# Swapping residues in an antibody Fv against the biofilm growth-associated repressor

The target is the biofilm growth-associated repressor: MVGQIMRAMQNDQIVETNVMDLMQMKSRVIDVADVLKTLSHPDRLFVLCQLVDGEQGAGQLQSNSNLSQSAFSQHLTVLKKAGLVDIRKESQHVYYSLKDERVVSLISQLHNLYCH

The starting Fv, numbered sequentially along each chain, is: VH: EVKLHQSGAELVNPGASVKISCKAPGYTSTSKNMEWVKQRPGHGLEWIGEINLESGRTNYNEKFKDKATFTADTSSNTAYMQLSSLTSDDSAVYYCAKARIVYWGQGTTVTVSS VL: DIELTQSPSSMYASLGERVTITCKASQDVVLLLNWFQQKPGKSPKTLIYHATNLMDGVPSRFSGSGSGQDYSLIISSLEFEDMGIYYCLQQRDRKGTFGGGTKLELK

Folding the sequences together gives this model.
Amino acid sequence: MVGQIMRAMQNDQIVETNVMDLMQMKSRVIDVADVLKTLSHPDRLFVLCQLVDGEQGAGQLQSNSNLSQSAFSQHLTVLKKAGLVDIRKESQHVYYSLKDERVVSLISQLHNLYCH
Amino acid sequence: EVKLHQSGAELVNPGASVKISCKAPGYTSTSKNMEWVKQRPGHGLEWIGEINLESGRTNYNEKFKDKATFTADTSSNTAYMQLSSLTSDDSAVYYCAKARIVYWGQGTTVTVSS
Amino acid sequence: DIELTQSPSSMYASLGERVTITCKASQDVVLLLNWFQQKPGKSPKTLIYHATNLMDGVPSRFSGSGSGQDYSLIISSLEFEDMGIYYCLQQRDRKGTFGGGTKLELK
């Protein structure tokens, strides 16, 4: 009687653990998918590629990207809200950088695989 | 391929300062950072820090914060490292590097005399 | 700070032998790990950048592998010109940390 009850409790605990693991994996996949959706725009991806090796001024980024000021501003807003870039203001200058080295690694691998 | 050219070897007295240059060719590269590395005979490689040639922003290894000072001349695409208060421990080969330490300069030997 | 432990510190190997050099980080470096070769009197030469990417002009016998904290440089069949000192570098935290080096000598 007691042994059967303890085994049943262990099985319930194993099932709950498996459900929690799957829910955590599904959450991580959704976060990754959101990042990939943000990266799917060619202009946004090109801006990120320019930032792999360090911060760059907003004017230079816009000029290199051949974007109007309004299109550039909209894309940078999307990248900022997605947590892919940081902004640093110094006097009259605005600099963008990749948010953290995990983003640097991601963009660098994409660049190395596809941007030859 | 990025070819970095460093200034020549330096023989200096203890307590003096030295300034090493590193020129990147006139590329339209998106790589703006220049990094500096120290190598003493038998002691391996140490990262000193970096400077962004566009913004002038610096980032120093804490061990070298009071030893090294980075500057840059954006118009000539040249970075500088000044080493101050030289001692025998500063005798080394100093490298510049770009693209997250993928491309290396030829090195500048600094010898601090006794 | 992130520490790199490079193994072995030195080794002897024969021509044609498969050589493996390891670099262990004290924390996850998210593939931001480079491999360099240095010959006496020369500047370092980058072989592999960001864990697995072979530099142009580097022989295909060189490869890199790993993720997280554990990375390897592999020479599939050792050549005479491969003698020298090999270093790894991580830049996960923007700061650079080099491994202690592996001296590779022919038997």

All structures and binding outcomes here are computational predictions, and none has been measured.

## Round 1: VH N33F + R57F

VH Asn33, in CDR-H1, grazes target Asp53, Gly54 and Glu55. VH Arg57, in CDR-H2, forms a salt bridge with target Glu55 and lies against target Arg88 despite their like charges.

Compared with the starting design, which is the first template, this variant is predicted to be a far weaker binder. No reliable pose emerges, and the effects of the two rings cannot be separated. Neither swap is kept.

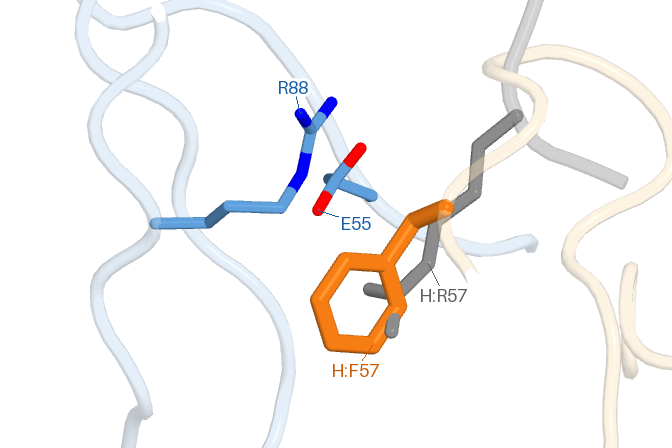
VH R57F beside target Glu55 and Arg88, with the old side chain gray, the new one orange and target residues blue. The close-ups each come from a single predicted structure, whose polar contacts are dashed; some don't hold up in repeat predictions, and the text doesn't count them.

## Round 2: VH N33L

VH Asn33, at the edge of the target's Asp53–Glu55 loop, now changes alone.

The variant probably binds much less strongly, according to the prediction, and is dropped. It has no dependable pose. Leucine is somewhat bulkier and its side chain cannot hydrogen bond, so this position may need a small, polar residue.

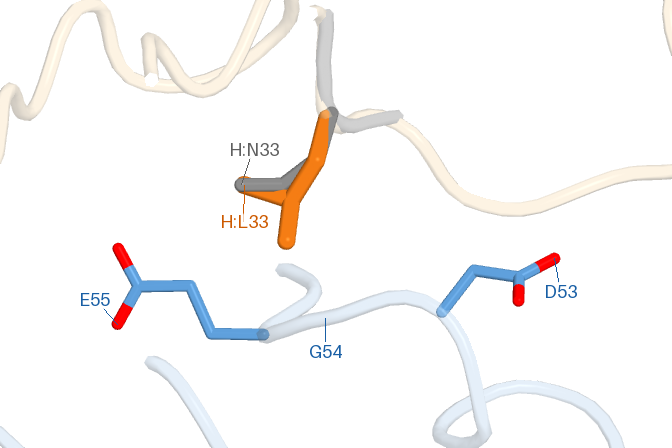
VH N33L laid onto the template's pose, near target Asp53, Gly54 and Glu55.

## Round 3: VH R57V

Valine replaces VH Arg57, which pairs with target Glu55 and rests on target Arg88.

All told, the variant is expected to bind far more weakly, and arginine stays. The binding geometry is uncertain, but a short, neutral side chain plausibly lacks the reach and charge that suit target Glu55.

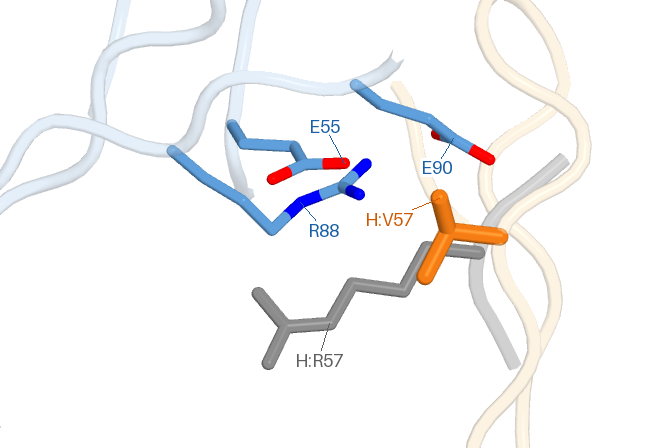
VH R57V laid onto the template's pose, near target Glu55, Arg88 and Glu90.

## Round 4: VL L31H

VL Leu31, in CDR-L1, lightly touches Ser105 and Gln109 on a target helix.

Checked in silico, histidine looks like a large downgrade and is not kept. No convincing complex forms. Leucine's faint contacts do not explain so large a loss; perhaps it helps shape its own loop.

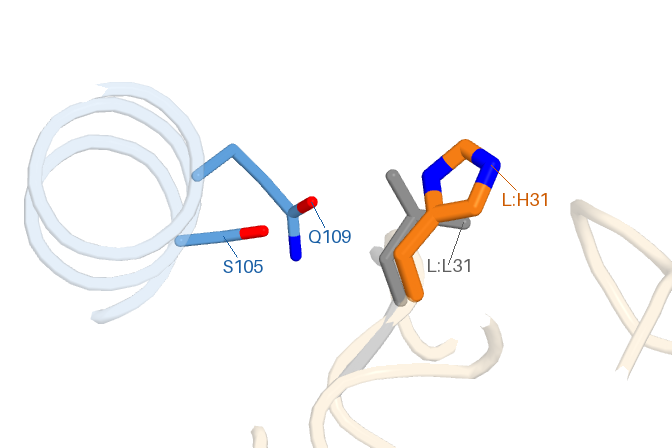
VL L31H laid onto the template's pose, near target Ser105 and Gln109.

## Round 5: VL Y49G + N53F

VL Tyr49, in the framework, hydrogen bonds to target Asn112, and VL Asn53, in CDR-L2, rests against the same residue.

Predicted affinity is roughly maintained, and the template is unchanged. Glycine makes no lasting contact, while phenylalanine lies across target Gln109, Asn112 and Leu113. VL His50 moves its hydrogen bond from target Ser108 to Asn112, and VL Arg94 loses its bond to the backbone of target Asp53. The added packing may offset the losses.

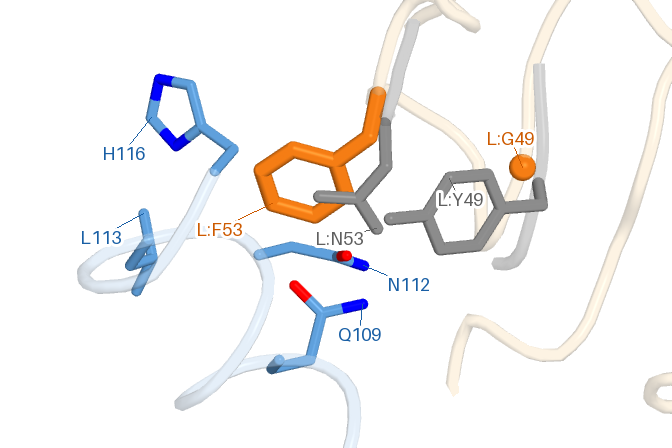
VL Y49G + N53F with target Gln109, Asn112, Leu113 and His116.

## Round 6: VL Y49H

A smaller ring replaces VL Tyr49, the hydrogen bond partner of target Asn112.

As a variant of the template, Y49H is modelled as an about equally effective binder, and tyrosine stays. Histidine only brushes target Asn112. VL Val30 gains packing against target Ser105, while VL Arg94 again loses its bond to target Asp53. Together with round 5, this suggests that the tyrosine's hydrogen bond is dispensable.

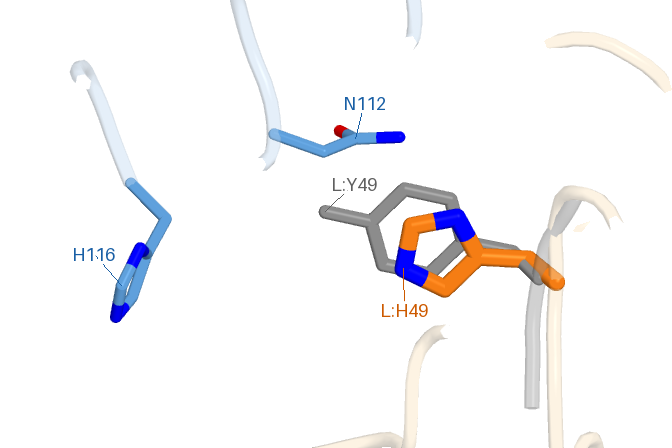
VL Y49H with target Asn112 and His116.

## Round 7: VL L31G

This swap removes the side chain of VL Leu31, which skims target Ser105 and Gln109.

The L31G variant is predicted to bind much less strongly and is discarded. Its placement on the target is unreliable. Since both a polar ring and flexible glycine fare badly, leucine's hydrophobic bulk may support CDR-L1.

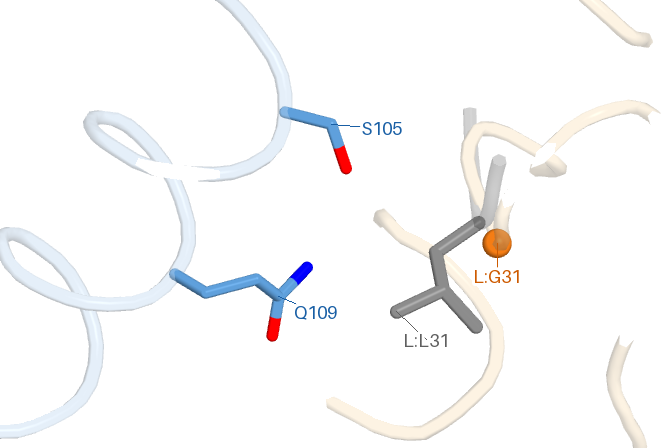
VL L31G laid onto the template's pose, near target Ser105 and Gln109.

## Round 8: VH T30I + K32R

In CDR-H1, VH Thr30 sits against target Gln50, and VH Lys32 against target Gln56.

All told, the variant is computed to bind more strongly, and it becomes the template. The new contacts are light: isoleucine grazes target Asp53, and arginine skims target Asp53, Glu55, Gln56 and Gln60. Elsewhere, VL Leu32 gains packing against target Val104. The local contacts do not explain the gain, and neither swap can be credited alone.

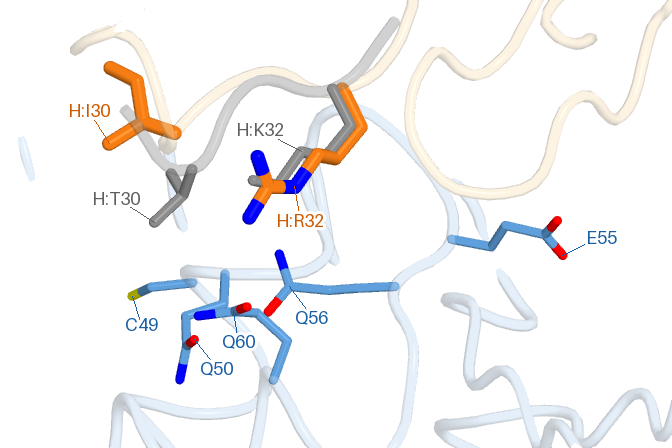
VH T30I + K32R with target Cys49, Gln50, Glu55, Gln56 and Gln60.

## Round 9: VH S29N + VL R94S

VH Ser29, in CDR-H1, has no consistent target contact. In this template VL Arg94, in CDR-L3, only brushes target Asp53, Gly54 and Glu101.

In silico, the pair looks like a severe downgrade, so neither swap is retained. There is no trustworthy pose to inspect. Removing a positive charge near acidic target residues could be costly, but the asparagine could also be responsible.

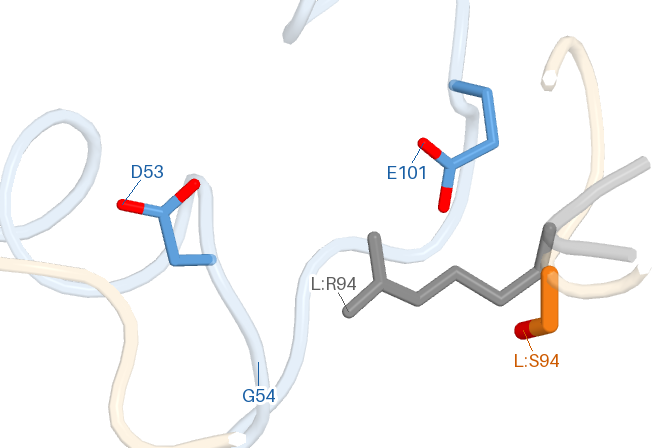
VL R94S laid onto the template's pose, near target Asp53, Gly54 and Glu101.

## Round 10: VL V30I + D93G

VL Val30, in CDR-L1, leans on target Arg102 and hydrogen bonds through its backbone to target Ser105. VL Asp93, in CDR-L3, makes no stable target contact.

Predicted affinity improves, and both swaps enter the template. Isoleucine keeps valine's contacts and also reaches target Glu101, to which the new glycine's backbone hydrogen bonds. VL Asn53 shifts its hydrogen bond to the backbone of target Ser108, and VH Glu35 comes near the like-charged target Asp53. Extra packing, the new bond and the removal of an acid near target Glu101 may all contribute.

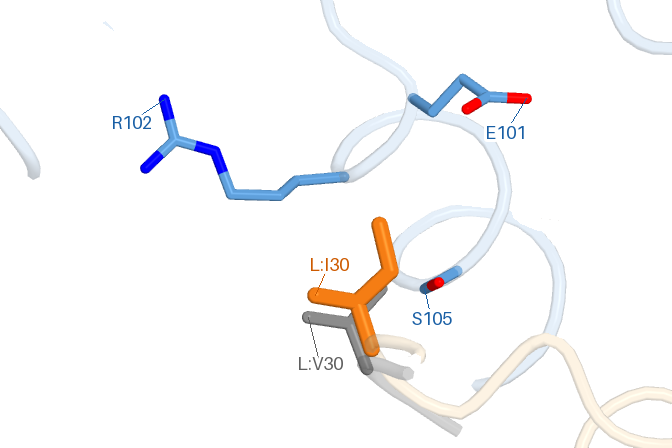
VL V30I with target Glu101, Arg102 and Ser105.

## Round 11: VH R57K

VH Arg57 lies against target Glu55 and Arg88, forming a salt bridge with the glutamate.

Relative to the template, R57K is expected to be about as effective a binder, and arginine remains. Lysine touches both target residues but loses the salt bridge, while VL Leu31 gains packing against target Ser105. Set beside valine's result, this suggests that a long, positive side chain matters more than that particular bridge.

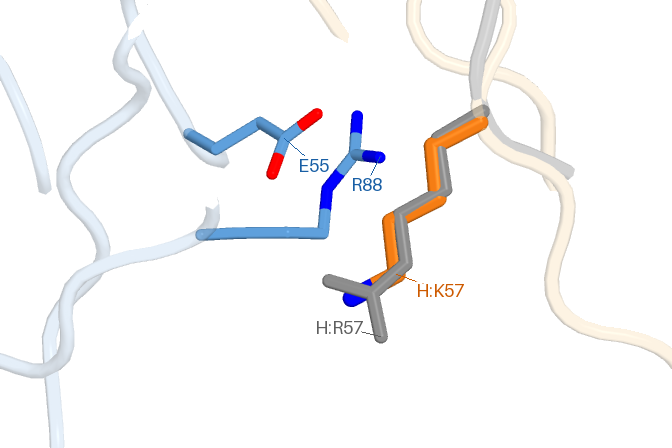
VH R57K with target Glu55 and Arg88.

## Round 12: VH S29I

In the current template, VH Ser29 makes glancing contact with target Gln56.

The S29I variant probably binds more strongly, as modelled, and becomes the template. Isoleucine settles against target Asn64. Its neighbour VH Thr28 now meets target Gln60 and bonds through its backbone to target Asn64. VH Ser31 trades a hydrogen bond to target Asp53 for one between its backbone and that of target Gln50.

VH Glu35 is also no longer close to target Asp53, although VH Arg57 loses packing against target Glu55. The larger hydrophobic side chain appears to reseat CDR-H1 against the target.

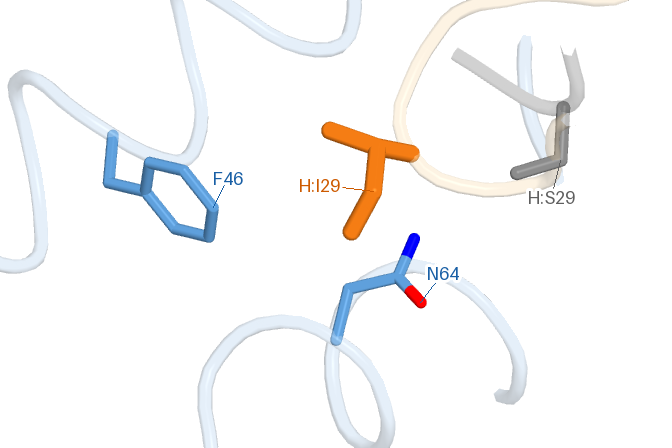
VH S29I near target Phe46 and Asn64, with the old binder laid onto the new pose.

## Round 13: VH E54N

VH Glu54, in CDR-H2, lies along target Gln56 and hydrogen bonds to the backbone of target Gly57.

Overall, the variant is predicted to bind far more weakly and is set aside. Asparagine keeps the hydrogen bond but not the packing. VH Thr28 and Ile29 lose their hold on target Gln60 and Asn64, despite new contacts from VH Ser55 and VL Asn53. Glutamate's length or charge may let both VH loops engage together.

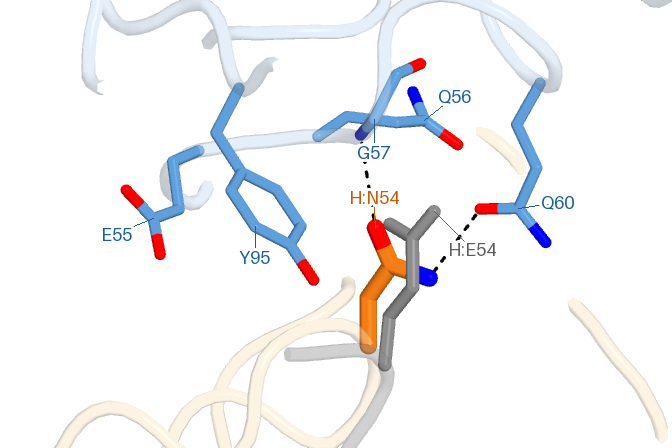
VH E54N with target Glu55, Gln56, Gly57, Gln60 and Tyr95.

## Round 14: VH S31A

VH Ser31 nestles against target Asp53 and Gly54, hydrogen bonds to the backbones of target Gly54 and Glu55, and pairs its own backbone with that of target Gln50.

Checked computationally, alanine looks like a downgrade, and serine stays. Alanine merely grazes target Asp53. VH Arg32 and Asn33 gain hydrogen bonds, but VH Thr28 loses its contacts. The serine hydroxyl probably pins CDR-H1 to the target loop.

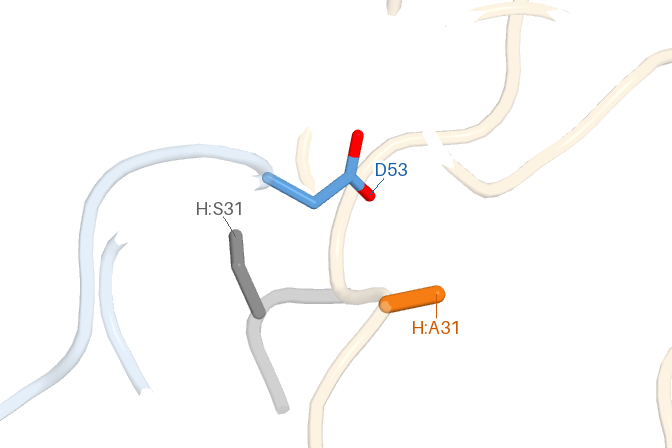
VH S31A near target Asp53, with the old binder laid onto the new pose.

## Round 15: VH S55P

VH Ser55, in CDR-H2, hydrogen bonds to target Glu55 and rests against target Tyr95.

Computed affinity worsens sharply, and the swap is rejected. Proline touches both residues but cannot donate the hydrogen bond. VH Arg32 gains bonds, while VH Thr28 loses its contacts and VH Ser31 its bond to target Gln50. Both the missing hydroxyl and proline's rigidity may be responsible.

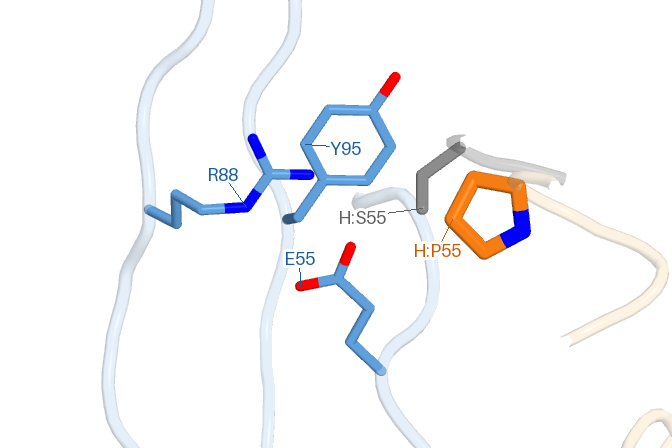
VH S55P with target Glu55, Arg88 and Tyr95.

## Round 16: VH E54N + S55T

VH Glu54 engages target Gln56 and Gly57, while VH Ser55 engages target Glu55 and Tyr95.

As a variant of the template, the pair is predicted to be a far weaker binder and is not adopted. Threonine preserves serine's contacts, but asparagine only brushes target Gln56, and VH Thr28 and Ile29 again lose their hold. E54N alone is similarly damaging and could account for the loss, leaving threonine's own effect unknown.

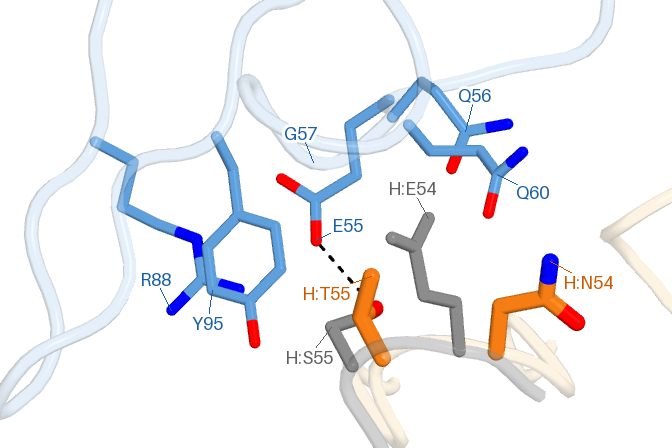
VH E54N + S55T with target Glu55, Gln56, Gly57 and Tyr95 among the surrounding residues.

## Round 17: VH N33H

VH Asn33 still lies in light contact with target Asp53, Gly54 and Glu55.

The N33H variant is expected to bind much less strongly, so asparagine stays. Histidine hydrogen bonds to target Asp53 and presses on target Gly54, and VH Arg32 gains bonds too. However, VH Thr28 loses its contacts and VH Ser31 its bond to target Gln50. The ring may push CDR-H1 out of place, so that local gains come at the expense of the wider fit.

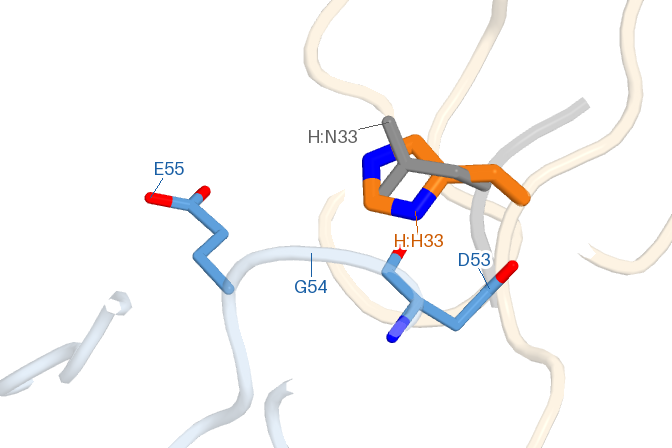
VH N33H with target Asp53, Gly54 and Glu55.

## Round 18: VH A99D

VH Ala99, in CDR-H3, just reaches target Asp53.

All told, the variant is modelled as binding far more weakly, and the template stands. No credible pose results. A larger, negative side chain would plausibly crowd this spot and repel the target's aspartate.

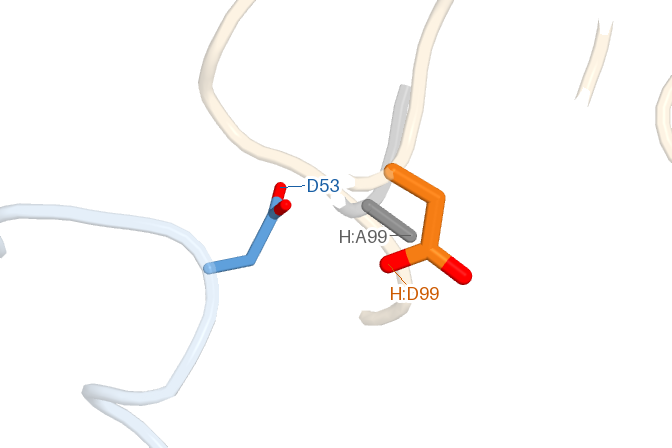
VH A99D with target Asp53.

## The resulting design

The best design is the template from round 12, carrying VH S29I + T30I + K32R and VL V30I + D93G. It is predicted to bind far better than the starting Fv, with a confidently modelled interface.

Its sequence is: VH: EVKLHQSGAELVNPGASVKISCKAPGYTIISRNMEWVKQRPGHGLEWIGEINLESGRTNYNEKFKDKATFTADTSSNTAYMQLSSLTSDDSAVYYCAKARIVYWGQGTTVTVSS VL: DIELTQSPSSMYASLGERVTITCKASQDVILLLNWFQQKPGKSPKTLIYHATNLMDGVPSRFSGSGSGQDYSLIISSLEFEDMGIYYCLQQRGRKGTFGGGTKLELK

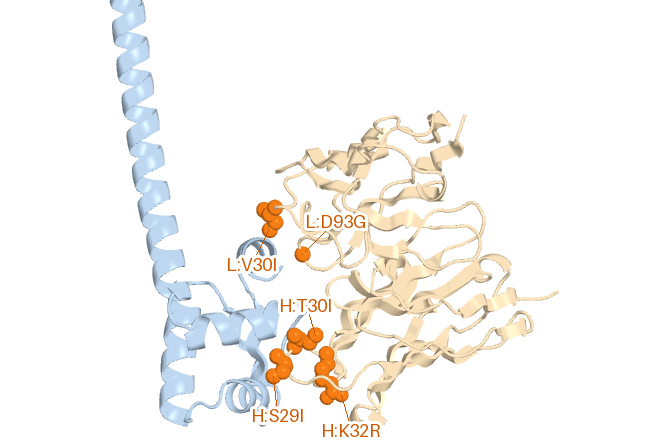
The whole final complex, with the target pale blue, the binder pale orange and side chains that differ from the start as orange spheres.

## What this target wants from a binder

Around the target's Asp53–Gly57 loop, the predictions favor closely fitting polar residues: serine at VH 31, asparagine at VH 33, glutamate at VH 54, a small hydrogen bond donor at VH 55, and arginine or lysine at VH 57. Isoleucine at VH 29 extends the interface to target Asn64, and VH Ile30 and Arg32 are favored as a pair.

Along the target's Glu101–Asn112 helix, they favor aliphatic side chains at VL 30 and 31, with VL Ile30 and Gly93 supported only in combination. VH Arg100 forms a salt bridge with target Glu101, and VH Asn52, VL Leu32 and VL His50 also carry the modelled interface, though no swap tests these residues. VL 49 appears tolerant, as does VL 53 in the one pairing tried.

The predictions argue against added bulk at VH 33, alanine at VH 31, shortened side chains at VH 54 or 57, proline at VH 55, an acid at VH 99, and histidine or glycine at VL 31. VL Arg94 is prudently kept, although its effect is not isolated. They also favor preserving the seating of CDR-H1 over adding hydrogen bonds that displace it.